# Designing a minibinder for a Burkholderiales thioredoxin domain-containing protein

The target is a thioredoxin domain-containing protein from Burkholderiales.

Target sequence: MPVFDPVADRTALAAALAGGNTRLVACLCAAWCGTCREYAQTFEQLAAKHPELCFVWVDIETHADWLDDHDIENFPTLLVQDAPQSPGQARFFGPVLPAIGILERMLDADVLGNATVAAPALREHLRAA

Starting binder: HRKMTREELKERFKDGYSKESYKGIYKSLKKLKERVEKAGSSEKQQELIEELEDQLAYIEEFI

Backbone model:
């Protein structure tokens, strides 16, 4: 599947991230949230267009320990994270509307520049799992 | 500081997005726009800025 589940696809996900420079694109959501379920199809469609990126769906209740004490108060919340020189940094970490337009355009090269923001060290947690 | 409980999150989203949820998303997208503006002015960056402006204007109807 183009979108990894961190439990069911654990081995394939670790392999996808082993290259060290694969961009991680995560959606942080909750299973009970209808907005999340509606966004899941959009997220999967975008993932299918970008086989060079690593798309993952993270349930925040199942994986609360991976959030590094960051609060998730809105859904969907996106995390775009390159292989970091410093753990806990991401190109983007924040909630968005459940539409394709922002994420789709963020994935174009260099639109965000080199700046990062504080975020969960999700890439490290996924590789250690 | 504490994380919101499951029940608190469910209440926040029981009728779709609340005003507080829209305010949170607005803040997130406004920060993103500012970062993209600082990063450069390529055609792709302008396309993202325009999409952000459209979504920010939409959200303003609810906050």
């Amino acid at each position: 599947m183009p979108v990894f589940d961190p439990v069911a696809d654990r081995t394939a996900l670790a392999a996808a991230l082993a290259g060290g420079n694969t961009r991680l694109v995560a959606c942080l959501c909750a299973a009970w949230c209808g907005t999340c379920r509606e966004y899941a199809q959009t997220f999967e469609q975008l993932a299918a267009k970008h086989p060079e990126l690593c798309f993952v769906w993270v349930d925040i209740e199942t994986h609360a320990d991976w959030l590094d004490d960051h609060d998730i108060e809105n859904f969907p919340t996106l995390l775009v994270q390159d292989a970091p020189q410093s753990p806990g940094q991401a190109r983007f970490f924040g909630p968005v509307l459940p539409a394709i337009g922002i994420l789709e355009r963020m994935l174009d090269a260099d639109v965000l520049g080199n700046a990062t923001v504080a975020a969960p060290a999700l890439r490290e947690h996924l590789r250690a799992a | 500081h504490r994380k919101m409980t499951r029940e608190e999150l469910k209440e926040r989203f029981k009728d779709g997005y609340s005003k507080e949820s829209y305010k949170g998303i607005y803040k997130s997208l406004k920060k993103l726009k500012e970062r993209v503006e600082k990063a450069g002015s390529s055609e792709k960056q302008q396309e993202l800025i325009e999409e952000l402006e459209d979504q920010l204007a939409y959200i303003e109807e609810f906050i």

All structures and binding effects here are computed rather than measured, and they may be mistaken.

## The central helix and its neighbors

The first variant is Leu32→Tyr + Ile59→Phe. Leu32, in binder helix 2, rests on target Phe92 and Met106, while Ile59, in helix 3, meets target Leu97. The predicted effect is negative. Tyr32 adds target Leu112 and a hydrogen bond to the Met106 backbone, and Phe59 retains Leu97. However, binder Tyr17 loses its hydrogen bond to the target Phe75 backbone, so the bulkier rings may shift the binder.

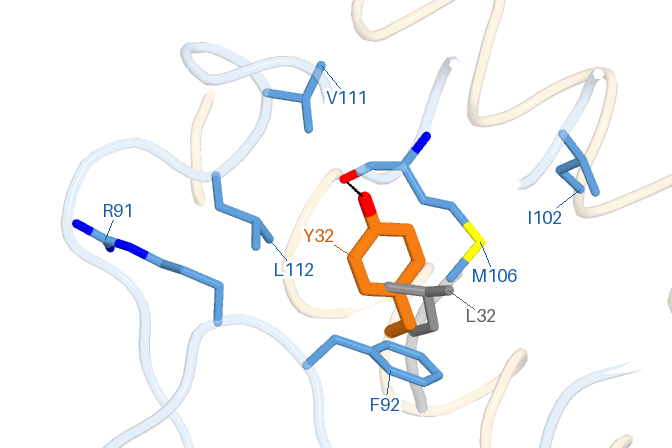
Leu32→Tyr near target Phe92, Met106 and Leu112, with the old side chain gray, the new one orange and target residues blue. In every panel, a dashed line is a polar contact in that particular model; the text goes by what most predictions agree on, which may be fewer bonds.

Next comes Ile25→Asp + Lys44→Met. Ile25, in helix 2, covers target Asn74, Pro95, Val96 and Leu97; Lys44, in helix 3, grazes target Asp108 and Val111. The calculation strongly disfavors this pair. Asp25 hydrogen-bonds to Asn74 but abandons Pro95 and Val96, while Met44 touches Asp108. Placing a charge against a nonpolar patch is the likely cost.

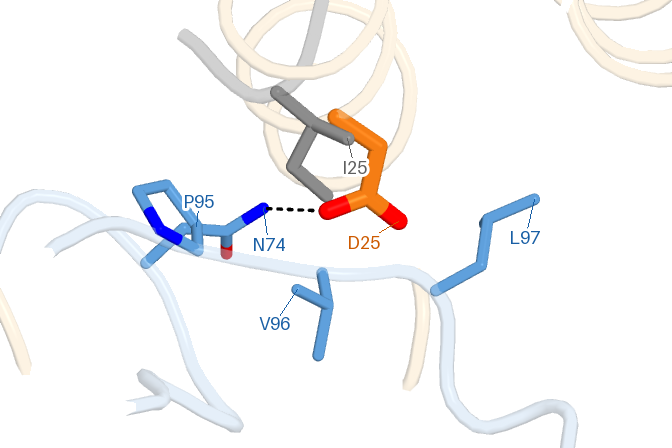
Ile25→Asp beside target Asn74, Pro95, Val96 and Leu97.

## The N-terminus and the rim

In His1→Lys + Gln45→Val, binder His1 has no lasting partner, whereas Gln45, in helix 3, touches target Val111 and hydrogen-bonds to the Asp110 and Val111 backbones. The change is predicted to be tolerated. Lys1 forms a salt bridge with target Glu73, and Val45 keeps only the nonpolar contact. The lost bonds may be dispensable or offset by the bridge.

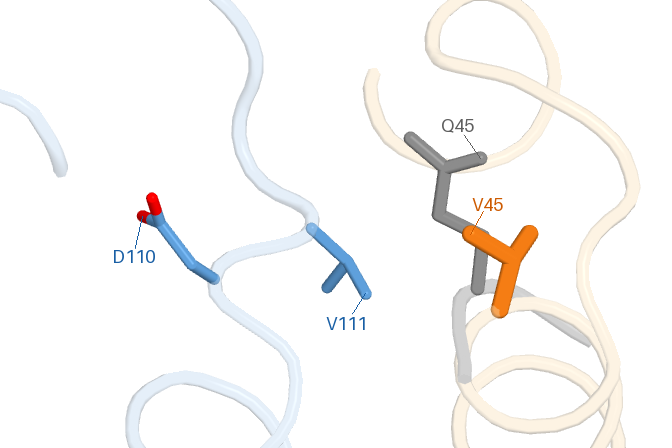
Gln45→Val beside target Asp110 and Val111.

Lys3→Ala + Glu51→Asp shortens two binder side chains. Lys3, in the N-terminal loop, touches target Asp69 and Asp71; Glu51, in helix 3, lies against target Gly101, Ile102 and Arg105. The predicted effect is neutral. Ala3 only brushes Asp71, and Asp51 gives up Gly101 and Ile102 but forms a salt bridge with Arg105, which may compensate.

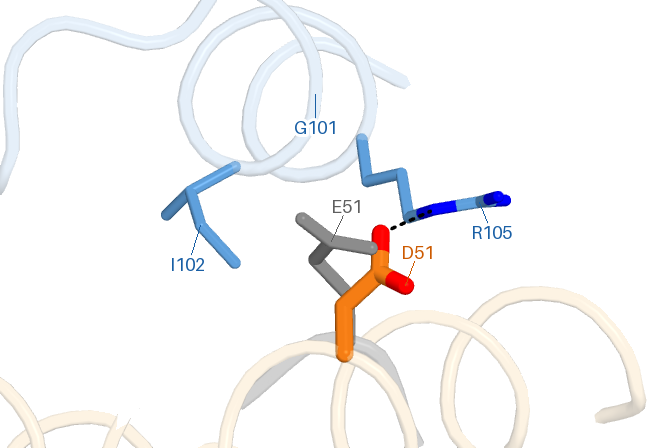
Glu51→Asp near target Gly101, Ile102 and Arg105.

The following variant is Met4→Val + Arg35→Glu. Binder Met4 touches target Glu73, and Arg35, in helix 2, contacts target Val117 and hydrogen-bonds to the Arg91 and Ala115 backbones. By the model, binding is about as likely as before. Val4 retains Glu73, while Glu35 keeps just a glancing contact with Ala115. The arginine's bonds apparently bring little net benefit.

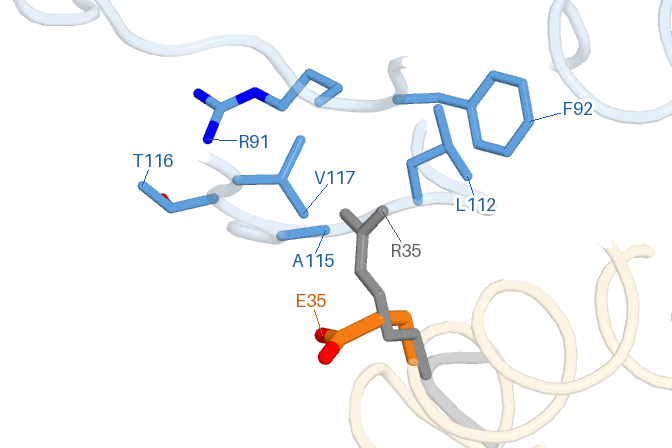
Arg35→Glu near target Arg91, Ala115 and Val117.

Lys3→Gln + Gly24→Val replaces the binder lysine beside target Asp69 and Asp71, and a helix 2 glycine that skims target Asn74 and Pro95. The calculation shows no preference. Gln3 hydrogen-bonds to the Asp69 backbone and Val24 touches Asn74, but these contacts seem too peripheral to matter. The parent sequence is still the starting binder.

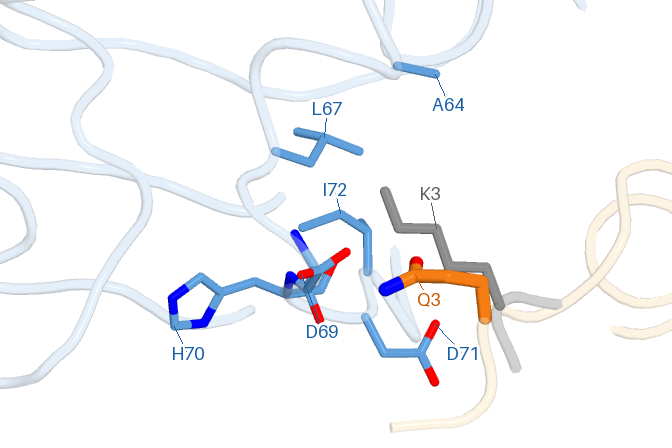
Lys3→Gln beside target Asp69 and Asp71.

## The target helix and the Trp32 loop

Lys44→Leu + Leu48→Met alters binder helix 3, where Lys44 grazes target Asp108 and Val111, and Leu48 nestles among target Ile102, Arg105, Met106 and Val111. Both together are predicted to be tolerated. Leu44 touches target Ala109, and Met48 keeps all the leucine's partners except Met106. A flexible nonpolar chain seems an adequate replacement.

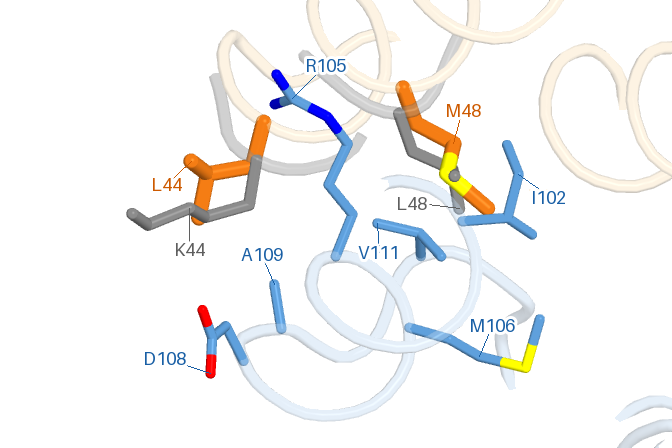
Leu48→Met + Lys44→Leu near target Ile102, Arg105, Met106, Ala109 and Val111.

Consider Lys10→Ile + Arg35→Gln. Lys10, in binder helix 1, lies against target Trp32, while Arg35 reaches target Arg91, Ala115 and Val117. This variant is predicted to be advantageous and becomes the parent sequence. Ile10 stays on Trp32, and Gln35 hydrogen-bonds to the target Arg91 and Leu112 backbones; binder Tyr17 also gains target Leu97. Isoleucine may suit the indole ring better, and glutamine can bond without bringing a charge near Arg91, but their contributions cannot be separated.

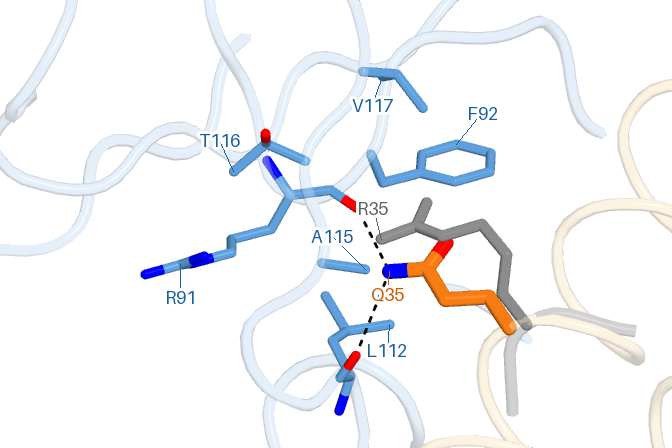
Arg35→Gln near target Arg91, Leu112 and Ala115.

His1→Asn + Lys44→Phe changes binder residues that now brush target Asp71 and rest on target Asp108, respectively. Predicted binding is essentially unchanged. Asn1 finds no stable partner, and Phe44 adds target Ala109, probably too far out on the rim to help.

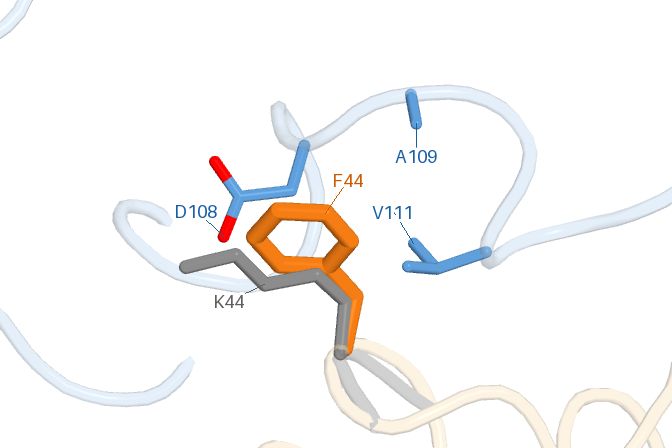
Lys44→Phe beside target Asp108 and Ala109.

In Leu48→Tyr + Leu52→Arg, both helix 3 leucines start against target Ile102, with Leu48 also touching Arg105 and Met106. By the model, the variant is far less likely to bind. Tyr48 trades Ile102 for Val111, and Arg52 hardly reaches Ile102. Losing this nonpolar cover is a plausible cause, though either substitution could be responsible.

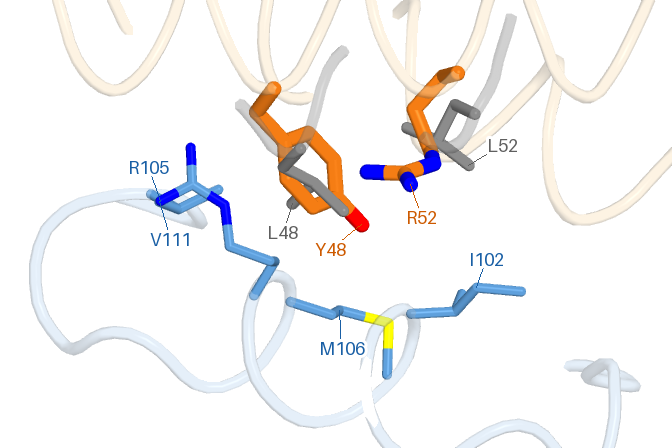
Leu48→Tyr + Leu52→Arg around target Ile102, Arg105, Met106 and Val111.

Arg6→Lys + Leu48→Trp combines that same Leu48 site with a helix 1 arginine that forms a salt bridge to target Glu61. The pair is predicted to be severely damaging. Lys6 preserves the bridge, while Trp48 leaves target Ile102 and reaches Val111 and Leu112. Binder Tyr17 also loses target Thr35 and Leu97, suggesting that the large ring displaces the binder.

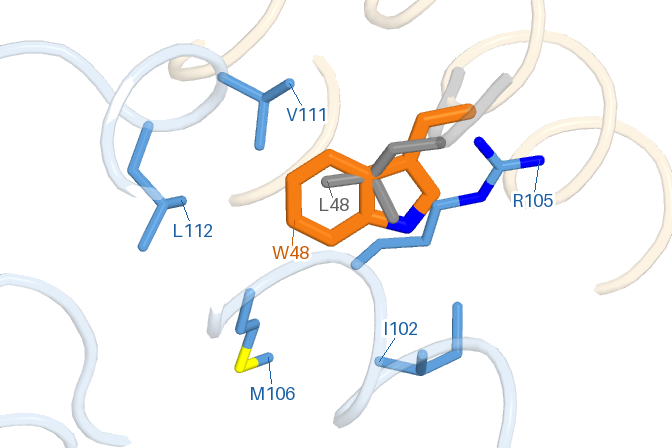
Leu48→Trp among target Ile102, Met106, Val111 and Leu112.

## From Pro95 across to Glu73

The next variant is Ser28→Trp + Ile59→Met. Ser28, in helix 2, sits on target Pro95 and hydrogen-bonds to its backbone; Ile59 touches target Leu97. The predicted effect is strongly negative. Met59 retains Leu97, while Trp28 spreads over target Phe93, Gly94 and Pro95 without the hydrogen bond. Binder Tyr17 loses its bond to target Phe75 too. The tryptophan probably prevents a close approach.

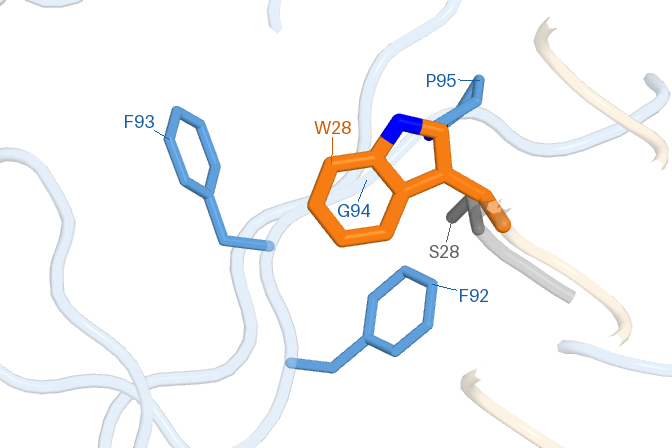
Ser28→Trp against target Phe93, Gly94 and Pro95.

Met4→Leu + Leu48→Phe changes the binder residues touching target Glu73 and the Ile102, Arg105 and Met106 cluster. The calculation finds it on a par with the parent sequence. Leu4 keeps Glu73, and Phe48 keeps all three partners while adding Val111. Unlike tyrosine and tryptophan, this ring stays on Ile102, which may explain the tolerance.

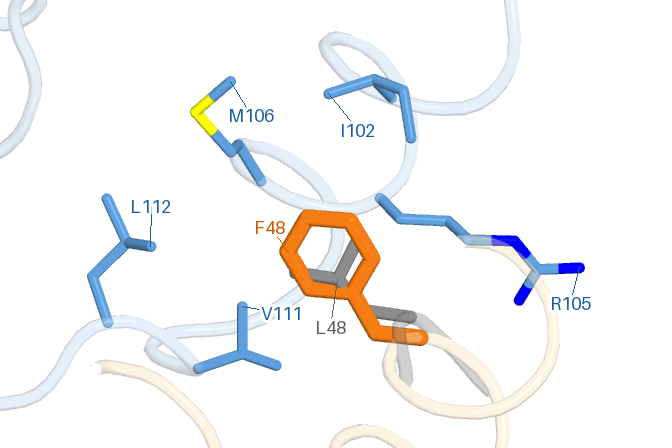
Leu48→Phe among target Ile102, Arg105, Met106 and Val111.

Now take Phe13→His + Gln55→His. Phe13, in helix 1, contacts target Trp32, Asn74 and Phe75; Gln55, in helix 3, contacts target Leu97 and Ile102. The calculation favors this variant, and it becomes the parent sequence. Both histidines keep those partners. His13 also hydrogen-bonds to the target Glu73 backbone, while binder Arg12 switches from there to target Asn74. A ring that both packs and bonds plausibly suits this partly polar loop, although His55 may contribute too.

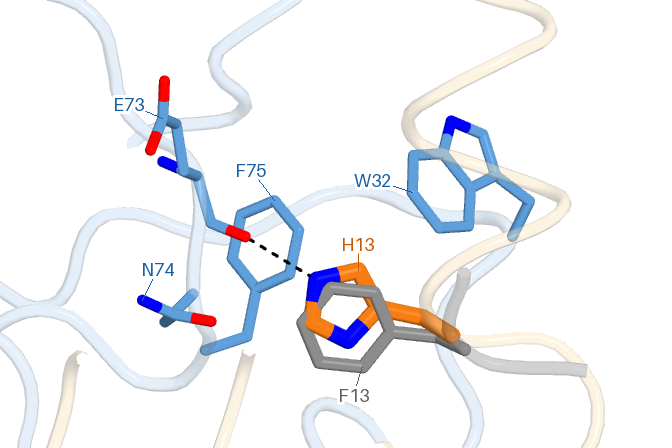
Phe13→His beside target Trp32, Glu73, Asn74 and Phe75.

## Around Leu97 and Ile102

In Tyr17→Trp + Ile25→Val, binder loop residue Tyr17 touches target Thr35, Leu97 and Pro98 and hydrogen-bonds to the Phe75 backbone. Ile25 covers target Pro95, Val96 and Leu97. The variant is less likely to bind, by the model. Trp17 keeps the bond but exchanges Thr35 for Val96, Val25 retains its partners, and binder Tyr58 loses Leu97. The fit may be looser, but these modest changes give no clear explanation.

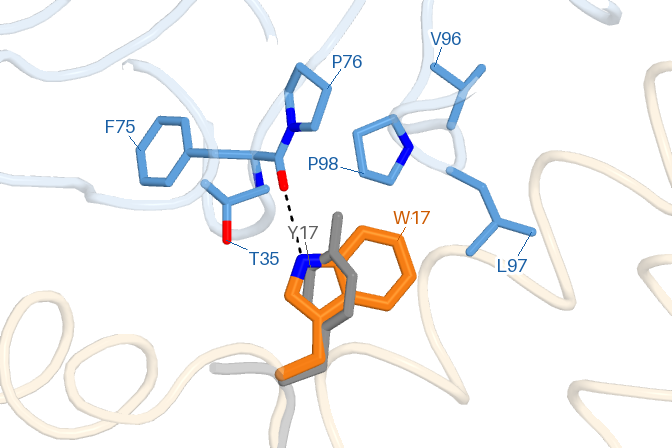
Tyr17→Trp among target Thr35, Phe75, Val96, Leu97 and Pro98.

Glu47→Asp + Leu48→Lys changes helix 3, where Glu47 skims target Arg105 and Leu48 contacts Ile102, Arg105 and Met106. It is predicted to be very damaging. Asp47 has no lasting contact. Lys48 hydrogen-bonds to the target Gly101 and Ile102 backbones but loses Met106, and binder Leu52 loses Ile102. The new bonds probably cannot repay placing a positive charge in a nonpolar site beside Arg105.

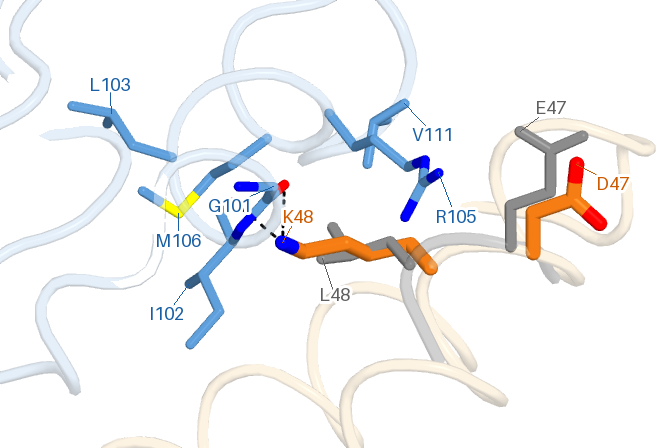
Leu48→Lys + Glu47→Asp near target Gly101, Ile102, Arg105 and Met106.

## What the target asks of a binder

The best design carries Lys10→Ile + Phe13→His + Arg35→Gln + Gln55→His. The calculation favors it over the starting binder and models its interface with confidence.

Final binder: HRKMTREELIERHKDGYSKESYKGIYKSLKKLKEQVEKAGSSEKQQELIEELEDHLAYIEEFI

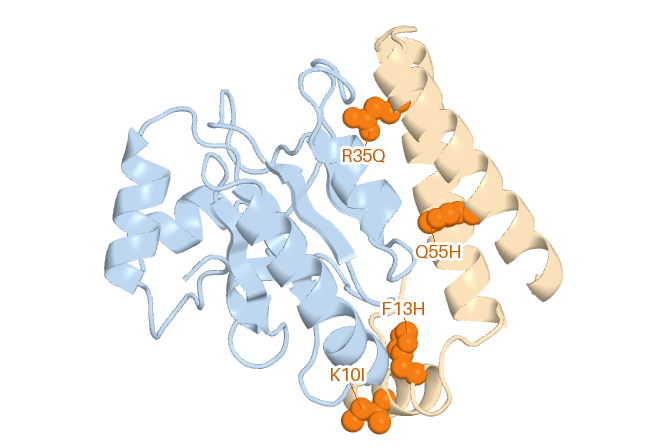
The final complex, with the target pale blue, the binder pale orange and side chains that differ from the start as orange spheres.

The predictions favor nonpolar cover over the target's Pro95–Leu97 stretch and its Ile102–Met106 helix. Binder Ile25, Leu32, Leu48, Leu52 and Ile59 supply it, with small Ser28 bonding to the Pro95 backbone and Tyr17 bonding to the Phe75 backbone. Position 48 accepts leucine, methionine or phenylalanine.

The predicted gains come from isoleucine at binder position 10 together with glutamine at 35, and from histidines at 13 and 55. Rim positions 1, 3 and 4 appear permissive, as does 44 in most pairings.

The calculation argues against charges at binder positions 25, 48 and 52, tyrosine or tryptophan at 48, and tryptophan at 28, and less strongly against larger rings at 17 and 32. Since all substitutions come in pairs, these individual preferences remain inferences. Overall, the predictions favor preserving the close nonpolar fit over adding contacts at its expense.